The target is the Tol-pal system protein YbgF from Hyphomicrobiales.

Target sequence: MATLPPGGGPKDQYDLGYGYVLRKDYPLAEQTFRDFLRRYPGDRLALDAQYWLGESLFLQKNFREAADAFLVLTQKAGTNPKGADAFLRLGQSLAALNQKDMACASFAQVGARYPRASVNVKQAVEREQKRVHCL

Starting antibody Fv, with heavy (HC) and light (LC) chains each numbered sequentially: VH: EVQLVESGGGLVQPGGSLKLSCAASGFTSSDDTINWVRQAPGKGLEWVARILMDIFVYDTYYADSVKDRFTISRDDSKNTAYLQMNNLKTEDTAVYYCAREWFRNPSQFEYWGQGTLVTVSS VL: QTVVTQEPSLTVSPGGTVTLTCGSSTGAVTEDNHPNWVQQKPGQAPRGLIGSTDKKFSGTPARFSGSLLGGKAALTLSGVQPEDEAEYYCLLYYDGIGVFGGGTKLTVL

The two are predicted to dock like this:
């Protein structure tokens, strides 16, 4: 008796989670990426999975858990470009939690650590800094 | 078990300096914000200073009453925070407490030290 | 300058119910001020009881509850015990800056 594998390898699990993101099923995306990170913590897709976990939580407006997920990503990203997106989303999550001092500190890290971040990310950071009144 | 132990208090003349320490034990992460709070004899609590965690480049905040005279810092390799107090005034006489806010529970003062007494008197 | 205001003193009988309040000079107290309640007994260090309006810390007795009430933060003690005789401080946040109230001395008679 053959059974279908529950998602095959890491790429299959990642593609399943990303499929839920595309369908805007953020609770299932969240669950799928948590399972990915538990099963495949050292995989090449682990940073991307961490990003989509945070994003799925953020889009559910679960800003406490989104902040936790993006903090982990900022700590692991090193020079990876997703670090810029992680600091932006971390700042936005903290602002939604009314933690202005940490939100502003997070936004500032995009320019300080990722000078080659995309124009879109840099412009988003500037808009968020004005919105929150970081000065 | 989280424990915070302040040290470095003592008697100092006006215009003098002291450096306080807050040693932490029983936690496994530097994902926290550290605060100093003081209490003058017979008075209430007063918030003094705050230092953010390393991912935020240890950004600092001060009460207006101590700004430009006090400097908060931390050394995560020693699990220790510091308060450098310069140009001390008699109104700085107080018991100084450190308090810890976990990143997951920000703006929540759950854990306090036992305090260290600073007396500024000529 | 922002002022956080508490009742200077309150008295309650053992087993009674008392509510302490915490007001802000800037207007109504909201969740955005992250109200904290801190207990201090004579000769002791402060002890955190409640943060973020109503979240009890580990070891906070069930008889303590936090809320927002009439534009103020509130700490309610139901079934007060003699050991609850203490000073209670409210802490409000304003953009990362903490401001303590003057404290309420609770007497249990």
């Amino acid at each position: 008796m053959a059974t279908l594998p529950p998602g095959g390898g890491p790429k299959d699990q990642y593609d399943l989670g990303y499929g839920y993101v595309l369908r805007k099923d953020y609770p299932l995306a969240e669950q799928t990426f948590r399972d990915f990170l538990r099963r495949y913590p050292g995989d090449r897709l682990a940073l991307d999975a961490q990003y989509w976990l945070g994003e799925s939580l953020f889009l559910q407006k679960n800003f406490r858990e989104a902040a936790d997920a993006f903090l982990v990503l900022t700590q692991k990203a090193g020079t990876n470009p997703k670090g810029a997106d992680a600091f932006l989303r971390l700042g936005q999550s903290l602002a939604a939690l009314n933690q202005k001092d940490m939100a502003c500190a997070s936004f500032a890290q995009v320019g300080a650590r990722y000078p080659r971040a995309s124009v879109n990310v840099k412009q988003a950071v500037e808009r968020e800094q004005k919105r929150v009144h970081c000065l | 078990e989280v424990q915070l132990v302040e040290s470095g208090g003592g008697l100092v003349q006006p215009g003098g300096s002291l450096k306080l320490s807050c040693a932490a034990s029983g936690f496994t992460s530097s994902d926290d914000t550290i605060n100093w709070v003081r209490q003058a004899p017979g008075k209430g609590l007063e918030w003094v200073a705050r230092i953010l965690m390393d991912i935020f480049v240890y950004d600092t905040y001060y009460a207006d009453s101590v700004k430009d005279r006090f400097t908060i810092s931390r050394d995560d390799s020693k699990n220790t925070a510091y308060l450098q107090m310069n140009n001390l005034k008699t109104e700085d006489t107080a018991v100084y407490y450190c308090a810890r806010e976990w990143f997951r529970n920000p703006s929540q003062f759950e854990y306090w030290g036992q305090g260290t007494l600073v007396t500024v008197s000529s | 300058q922002t002022v956080v205001t508490q009742e200077p003193s309150l008295t309650v009988s053992p087993g009674g119910t008392v509510t302490l309040t915490c007001g802000s000079s800037t207007g109504a107290v909201t969740e955005d001020n992250h109200p904290n309640w801190v207990q201090q007994k004579p000769g002791q260090a402060p002890r955190g009881l409640i943060g973020s309006t109503d979240k009890k810390f580990s070891g906070t007795p069930a008889r303590f509850s936090g809320s927002l009430l009439g534009g103020k933060a509130a700490l309610t003690l139901s079934g007060v015990q003699p050991e609850d005789e203490a000073e209670y401080y409210c802490l409000l946040y304003y953009d990362g800056i903490g401001v303590f109230g003057g404290g309420t001395k609770l007497t249990v008679l």

All structures and binding effects described here are computed predictions rather than measurements.

## Candidate 1: HC P106V

With HC P106V, the predicted association with the target deteriorates sharply against the starting design, our first reference. The proline, in CDR-H3, rests against target Q99 and M102. With valine, the binder cannot be placed reliably, so there are no new contacts to read. Both residues are small and nonpolar, which suggests that the shape and backbone restraint of the proline ring matter.

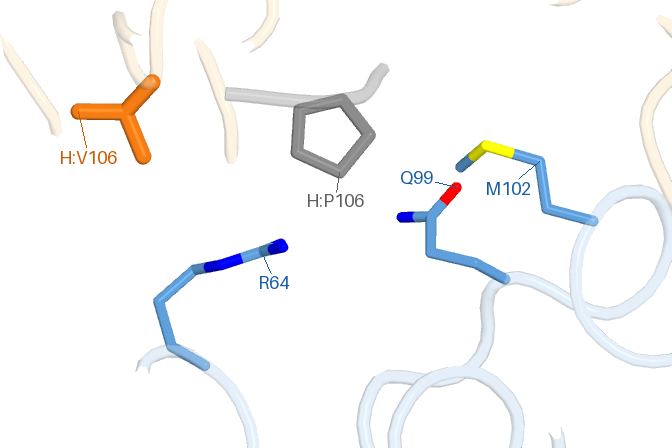
HC P106V, laid onto the earlier design's pose, with the old side chain gray, the new one orange and target R64, Q99 and M102 blue. The close-ups each come from a single predicted structure, whose polar contacts are dashed; the discussion ignores those that don't recur across predictions.

## Candidate 2: HC T33A

The HC T33A variant is expected to lose a great deal of affinity. This CDR-H1 threonine only grazes target M102, yet the alanine version has no dependable binding geometry. So faint a contact does not explain the loss; the threonine may help support the neighbouring loops.

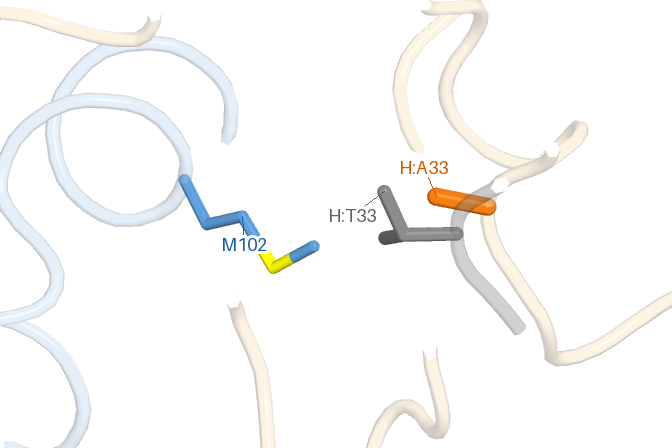
HC T33A beside target M102.

## Candidate 3: HC R104P

With HC R104P in place, the binder is predicted to underperform the reference. The CDR-H3 arginine forms a salt bridge with target D68, while the variant's position on the target is uncertain. Proline removes the positive charge and restricts the backbone, and either change could be responsible.

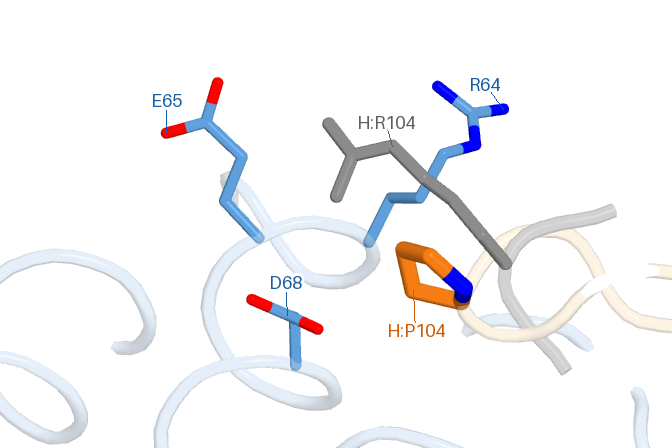
HC R104P with target R64, E65 and D68.

## Candidate 4: LC D95F

In the prediction, the LC D95F variant binds more strongly than the reference, and so replaces it. The CDR-L3 aspartate lies against target K100 and pairs with its charge. Phenylalanine gives up that pairing for light contact with target K100, D101, C104 and H133.

An exposed salt bridge is often worth little, because water solvates both partners well. The gain may come from covering more surface, or from removing a negative charge near target D101.

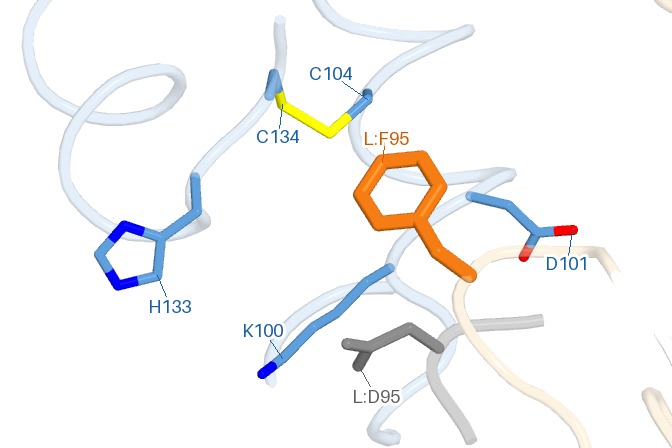
LC D95F among target K100, D101, C104, H133 and C134.

## Candidate 5: HC R104L

With HC R104L, the modelled association weakens. In the new reference, this arginine bridges to both E65 and D68 of the target. Leucine still touches D68 and makes a backbone hydrogen bond to target R64, but the salt bridges disappear, as does the backbone bond from HC F103 to R64. Since leucine and proline both fall short, this acidic patch probably prefers a positive partner.

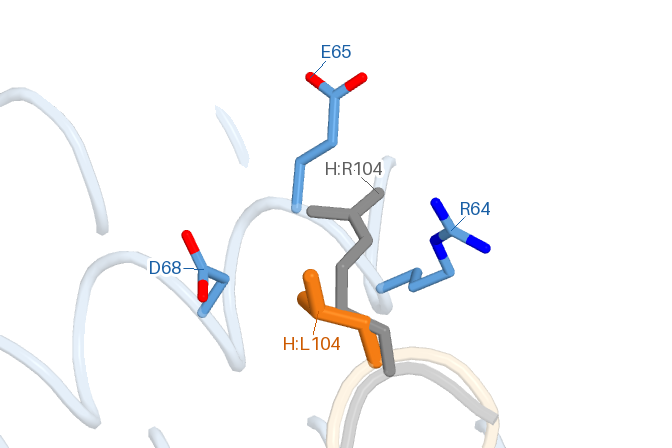
HC R104L with target R64, E65 and D68.

## Candidate 6: HC D54T

The HC D54T variant is predicted to lose affinity. At this CDR-H2 position, aspartate and threonine alike only brush target R113, so the local contacts do not account for the result. Farther away, HC F103 loses its packing against target M102, and HC R104 its salt bridge to target E65. The cost may be indirect, or may reflect a lost attraction to R113.

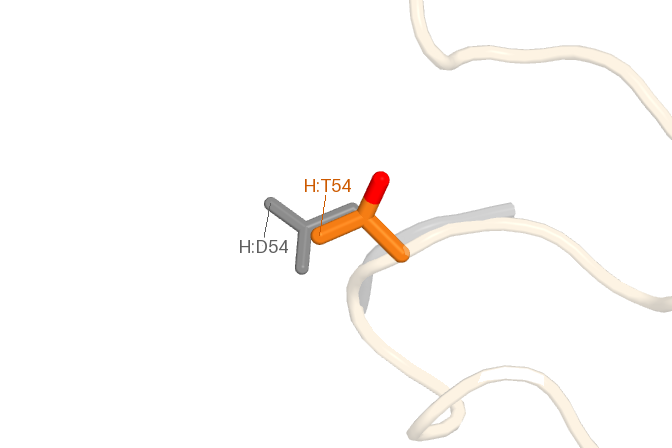
HC D54T, with no target residue close enough to be drawn.

## Candidate 7: HC V57N

With HC V57N in place, the binder outperforms the reference by a wide computed margin. The swap is carried forward alongside LC D95F. Both valine and asparagine, in CDR-H2, make only glancing contact with target Q109 and R113, which leaves the large gain unexplained. A polar amide may suit these polar neighbours better, or asparagine may favor a loop shape that the branched valine resists.

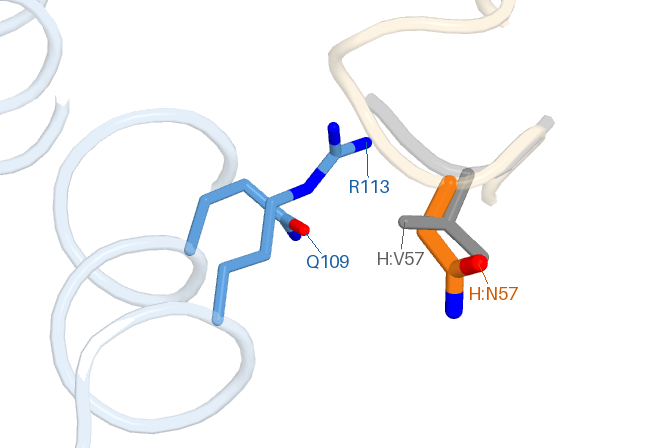
HC V57N near target Q109 and R113.

## Candidate 8: LC F95D

The LC F95D variant appears, in the model, to bind far less strongly than the reference. Restoring aspartate recovers its salt bridge with target K100 but removes the ring's packing against K100 and H133. Meanwhile LC D32 loses its own salt bridge to K100, so the lysine merely changes partners. A second acid here seems a poor trade for an aromatic surface, and LC F95 stays.

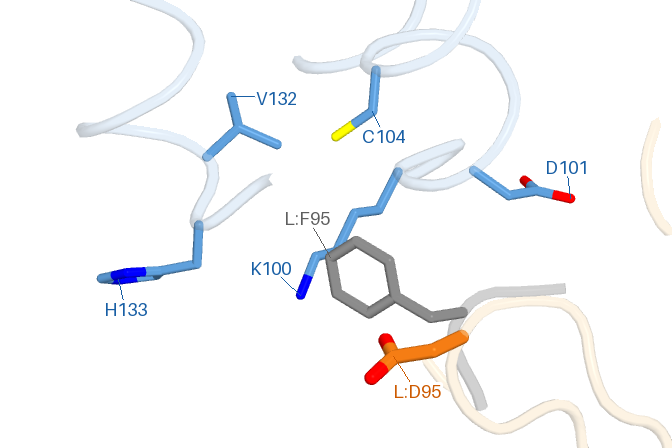
LC F95D among target K100, D101, C104, V132 and H133.

## Candidate 9: HC P106Q

With HC P106Q, the predicted association falls off steeply. Proline sits snugly against target Q99 and M102, whereas glutamine only skims L97 and Q99. The hydrogen bonds from HC F103 to target R64 and from HC S107 to target Q99 are lost, along with the packing of LC F95 on target K100.

New contacts from LC E31 to target N98 and LC D32 to target K100 do not compensate. Taken with the valine result, this suggests that proline organizes CDR-H3 for its neighbours.

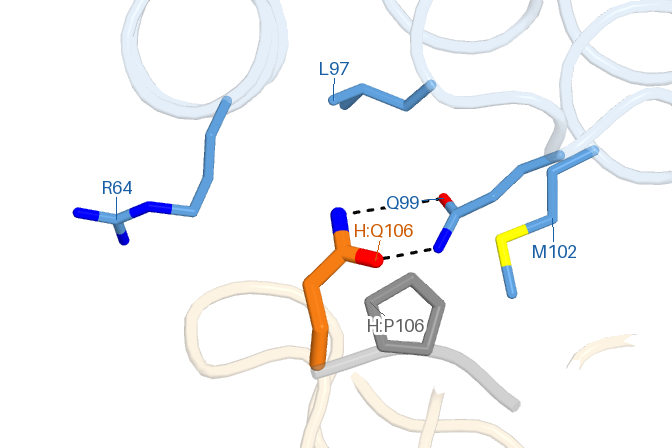
HC P106Q with target R64, L97, Q99 and M102.

## Candidate 10: LC H34F

The LC H34F variant is expected to suffer a large drop in affinity. The CDR-L1 histidine leans on target N98 and hydrogen-bonds to its backbone. With phenylalanine, no trustworthy arrangement of the complex emerges. The swap keeps a flat ring but enlarges it and removes its nitrogens, so the hydrogen bond or the close fit is probably important.

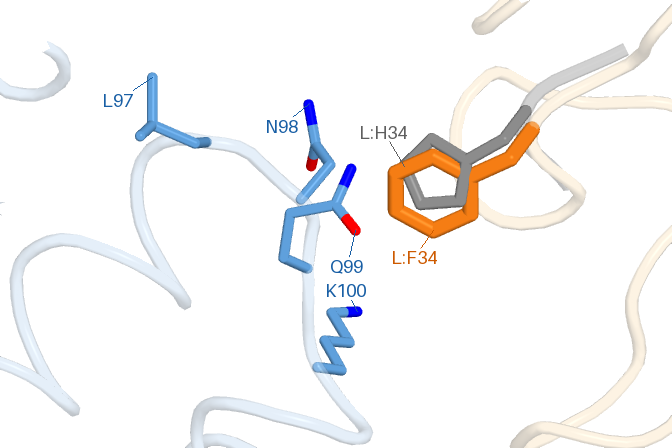
LC H34F, laid onto the earlier design's pose, with target L97, N98, Q99 and K100.

## Candidate 11: HC L52E

With HC L52E in place, the binder is predicted to fall far below the reference. This CDR-H2 leucine presses against target M102, and the glutamate variant cannot be positioned with confidence. Burying a charge against methionine is costly, and nearby target D101 could add repulsion.

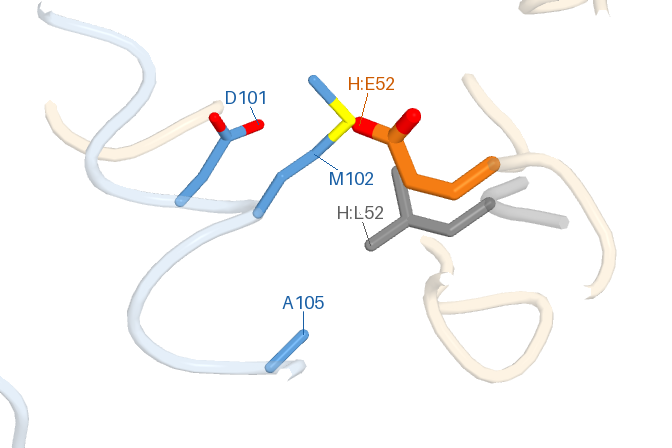
HC L52E, laid onto the earlier design's pose, with target D101, M102 and A105.

## Candidate 12: HC F56M

The HC F56M variant is computed to bind less strongly than the reference. From CDR-H2, the phenylalanine spans target L90, L94, M102, A105 and S106. Methionine keeps only M102 and A105. Hydrophobicity alone seems insufficient, as a slim, flexible chain covers less of this helical surface than a broad ring does.

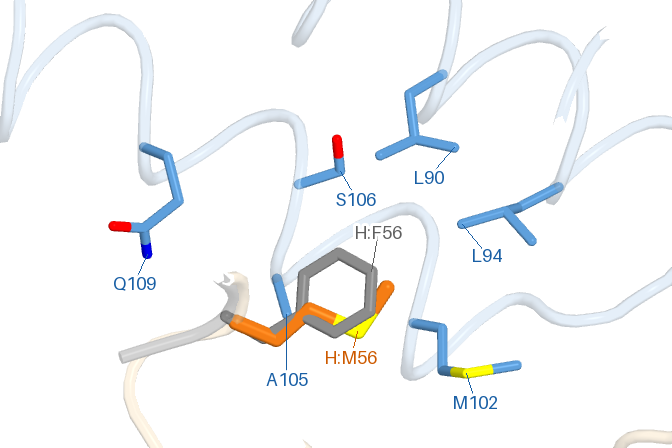
HC F56M against target L90, L94, M102, A105, S106 and Q109.

## Candidate 13: HC S107K

With HC S107K, the modelled association improves, and this candidate becomes the reference. The CDR-H3 serine hydrogen-bonds to target Q99. Lysine preserves that interaction and adds a salt bridge to target D101, against which LC F95 now also packs. The benefit plausibly comes from gaining a charge pair without giving up the existing polar contact.

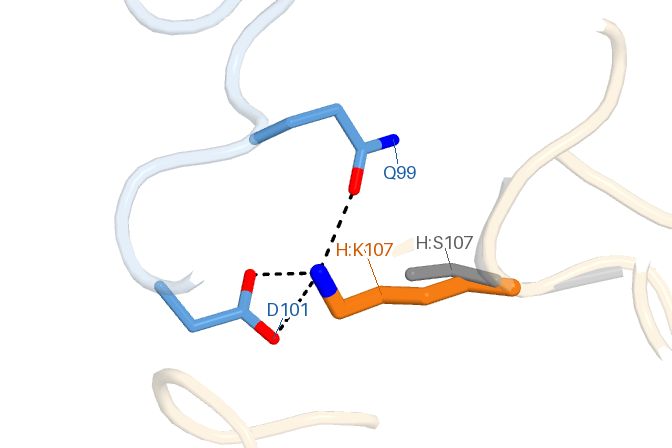
HC S107K with target Q99 and D101.

## Candidate 14: HC D59E

The HC D59E variant is expected to keep about the same affinity, and the reference is unchanged. Either acid at this CDR-H2 position makes only marginal contact with target A105. The swap preserves the charge, and its extra length apparently reaches nothing useful.

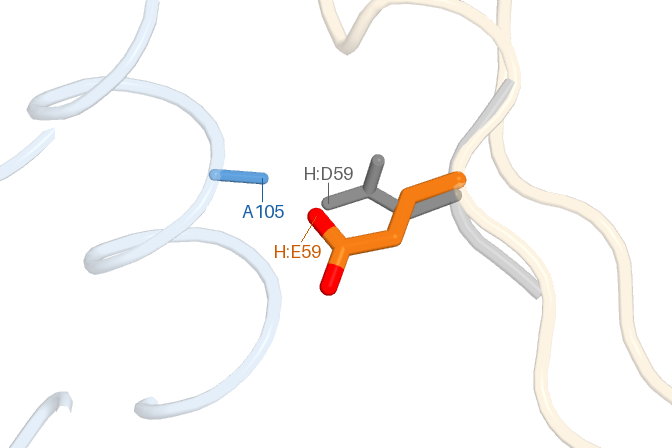
HC D59E near target A105.

## Candidate 15: HC F103W

With HC F103W in place, the binder roughly matches the reference in the prediction. Both rings reach from CDR-H3 to target A67, L71, L90 and L94. Tryptophan gains a hydrogen bond to target D68 but loses the backbone bond to target R64, changes that may cancel. The site seems to tolerate a larger aromatic without rewarding it, and phenylalanine is retained.

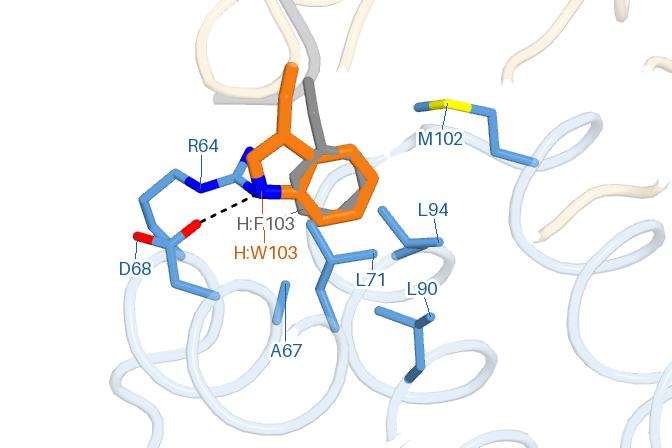
HC F103W among target R64, A67, D68, L71, L90, L94 and M102.

## Candidate 16: HC I55M

The HC I55M variant is modelled as binding about as strongly as the reference, and is not carried forward. The CDR-H2 isoleucine contacts target L71 and F87; methionine also reaches T74, Q75 and R113. Wider contact need not mean a better design, perhaps because holding a flexible side chain still has its own cost.

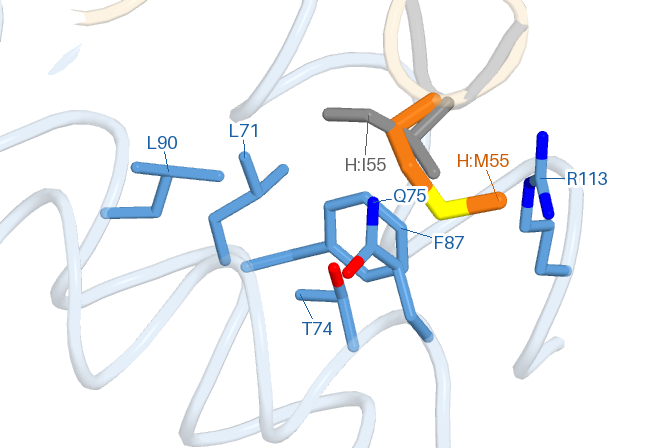
HC I55M with target L71, T74, Q75, F87, L90 and R113.

## Candidate 17: HC F56P

With HC F56P, the predicted association deteriorates greatly. Proline retains contact with target A105 and S106 but gives up L90, L94 and M102. Although HC F103 picks up M102, the hydrogen bond from HC D31 to target Q75 and the backbone bond between HC D54 and target R113 both vanish. As with methionine, lost hydrophobic coverage is a likely cause, and proline may also distort the loop.

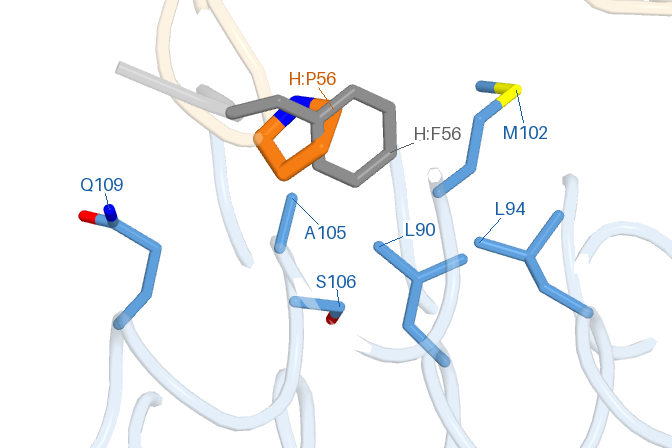
HC F56P against target L90, L94, M102, A105, S106 and Q109.

## The resulting design and what the predictions favor

The best design is candidate 13, which carries LC D95F, HC V57N and HC S107K and is predicted to bind far better than the start.

Final sequences: VH: EVQLVESGGGLVQPGGSLKLSCAASGFTSSDDTINWVRQAPGKGLEWVARILMDIFNYDTYYADSVKDRFTISRDDSKNTAYLQMNNLKTEDTAVYYCAREWFRNPKQFEYWGQGTLVTVSS VL: QTVVTQEPSLTVSPGGTVTLTCGSSTGAVTEDNHPNWVQQKPGQAPRGLIGSTDKKFSGTPARFSGSLLGGKAALTLSGVQPEDEAEYYCLLYYFGIGVFGGGTKLTVL

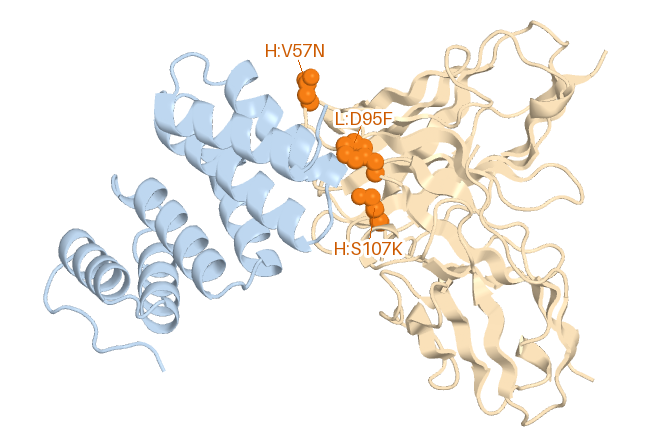
The whole final complex, with the target pale blue, the binder pale orange and the side chains that differ from the start as orange spheres.

The predictions favor a hydrophobic centre against the target's helices. It takes aromatic rings at HC 56 and HC 103 over target L90 and L94, leucine at HC 52 against target M102, and a nonpolar chain at HC 55 beside target L71 and F87. Around it, they favor positive residues at HC 104 and HC 107, facing target D68 and D101. Along the target's N98 to D101 stretch, histidine suits LC 34 and phenylalanine suits LC 95.

Proline at HC 106 is also preferred, as are threonine at HC 33, aspartate at HC 54 and asparagine at HC 57, though direct contacts say little about why those last three matter. The changes to avoid are acids at HC 52 or LC 95, loss of the ring at HC 56 or the charge at HC 104, a nonpolar ring at LC 34, and replacement of HC P106.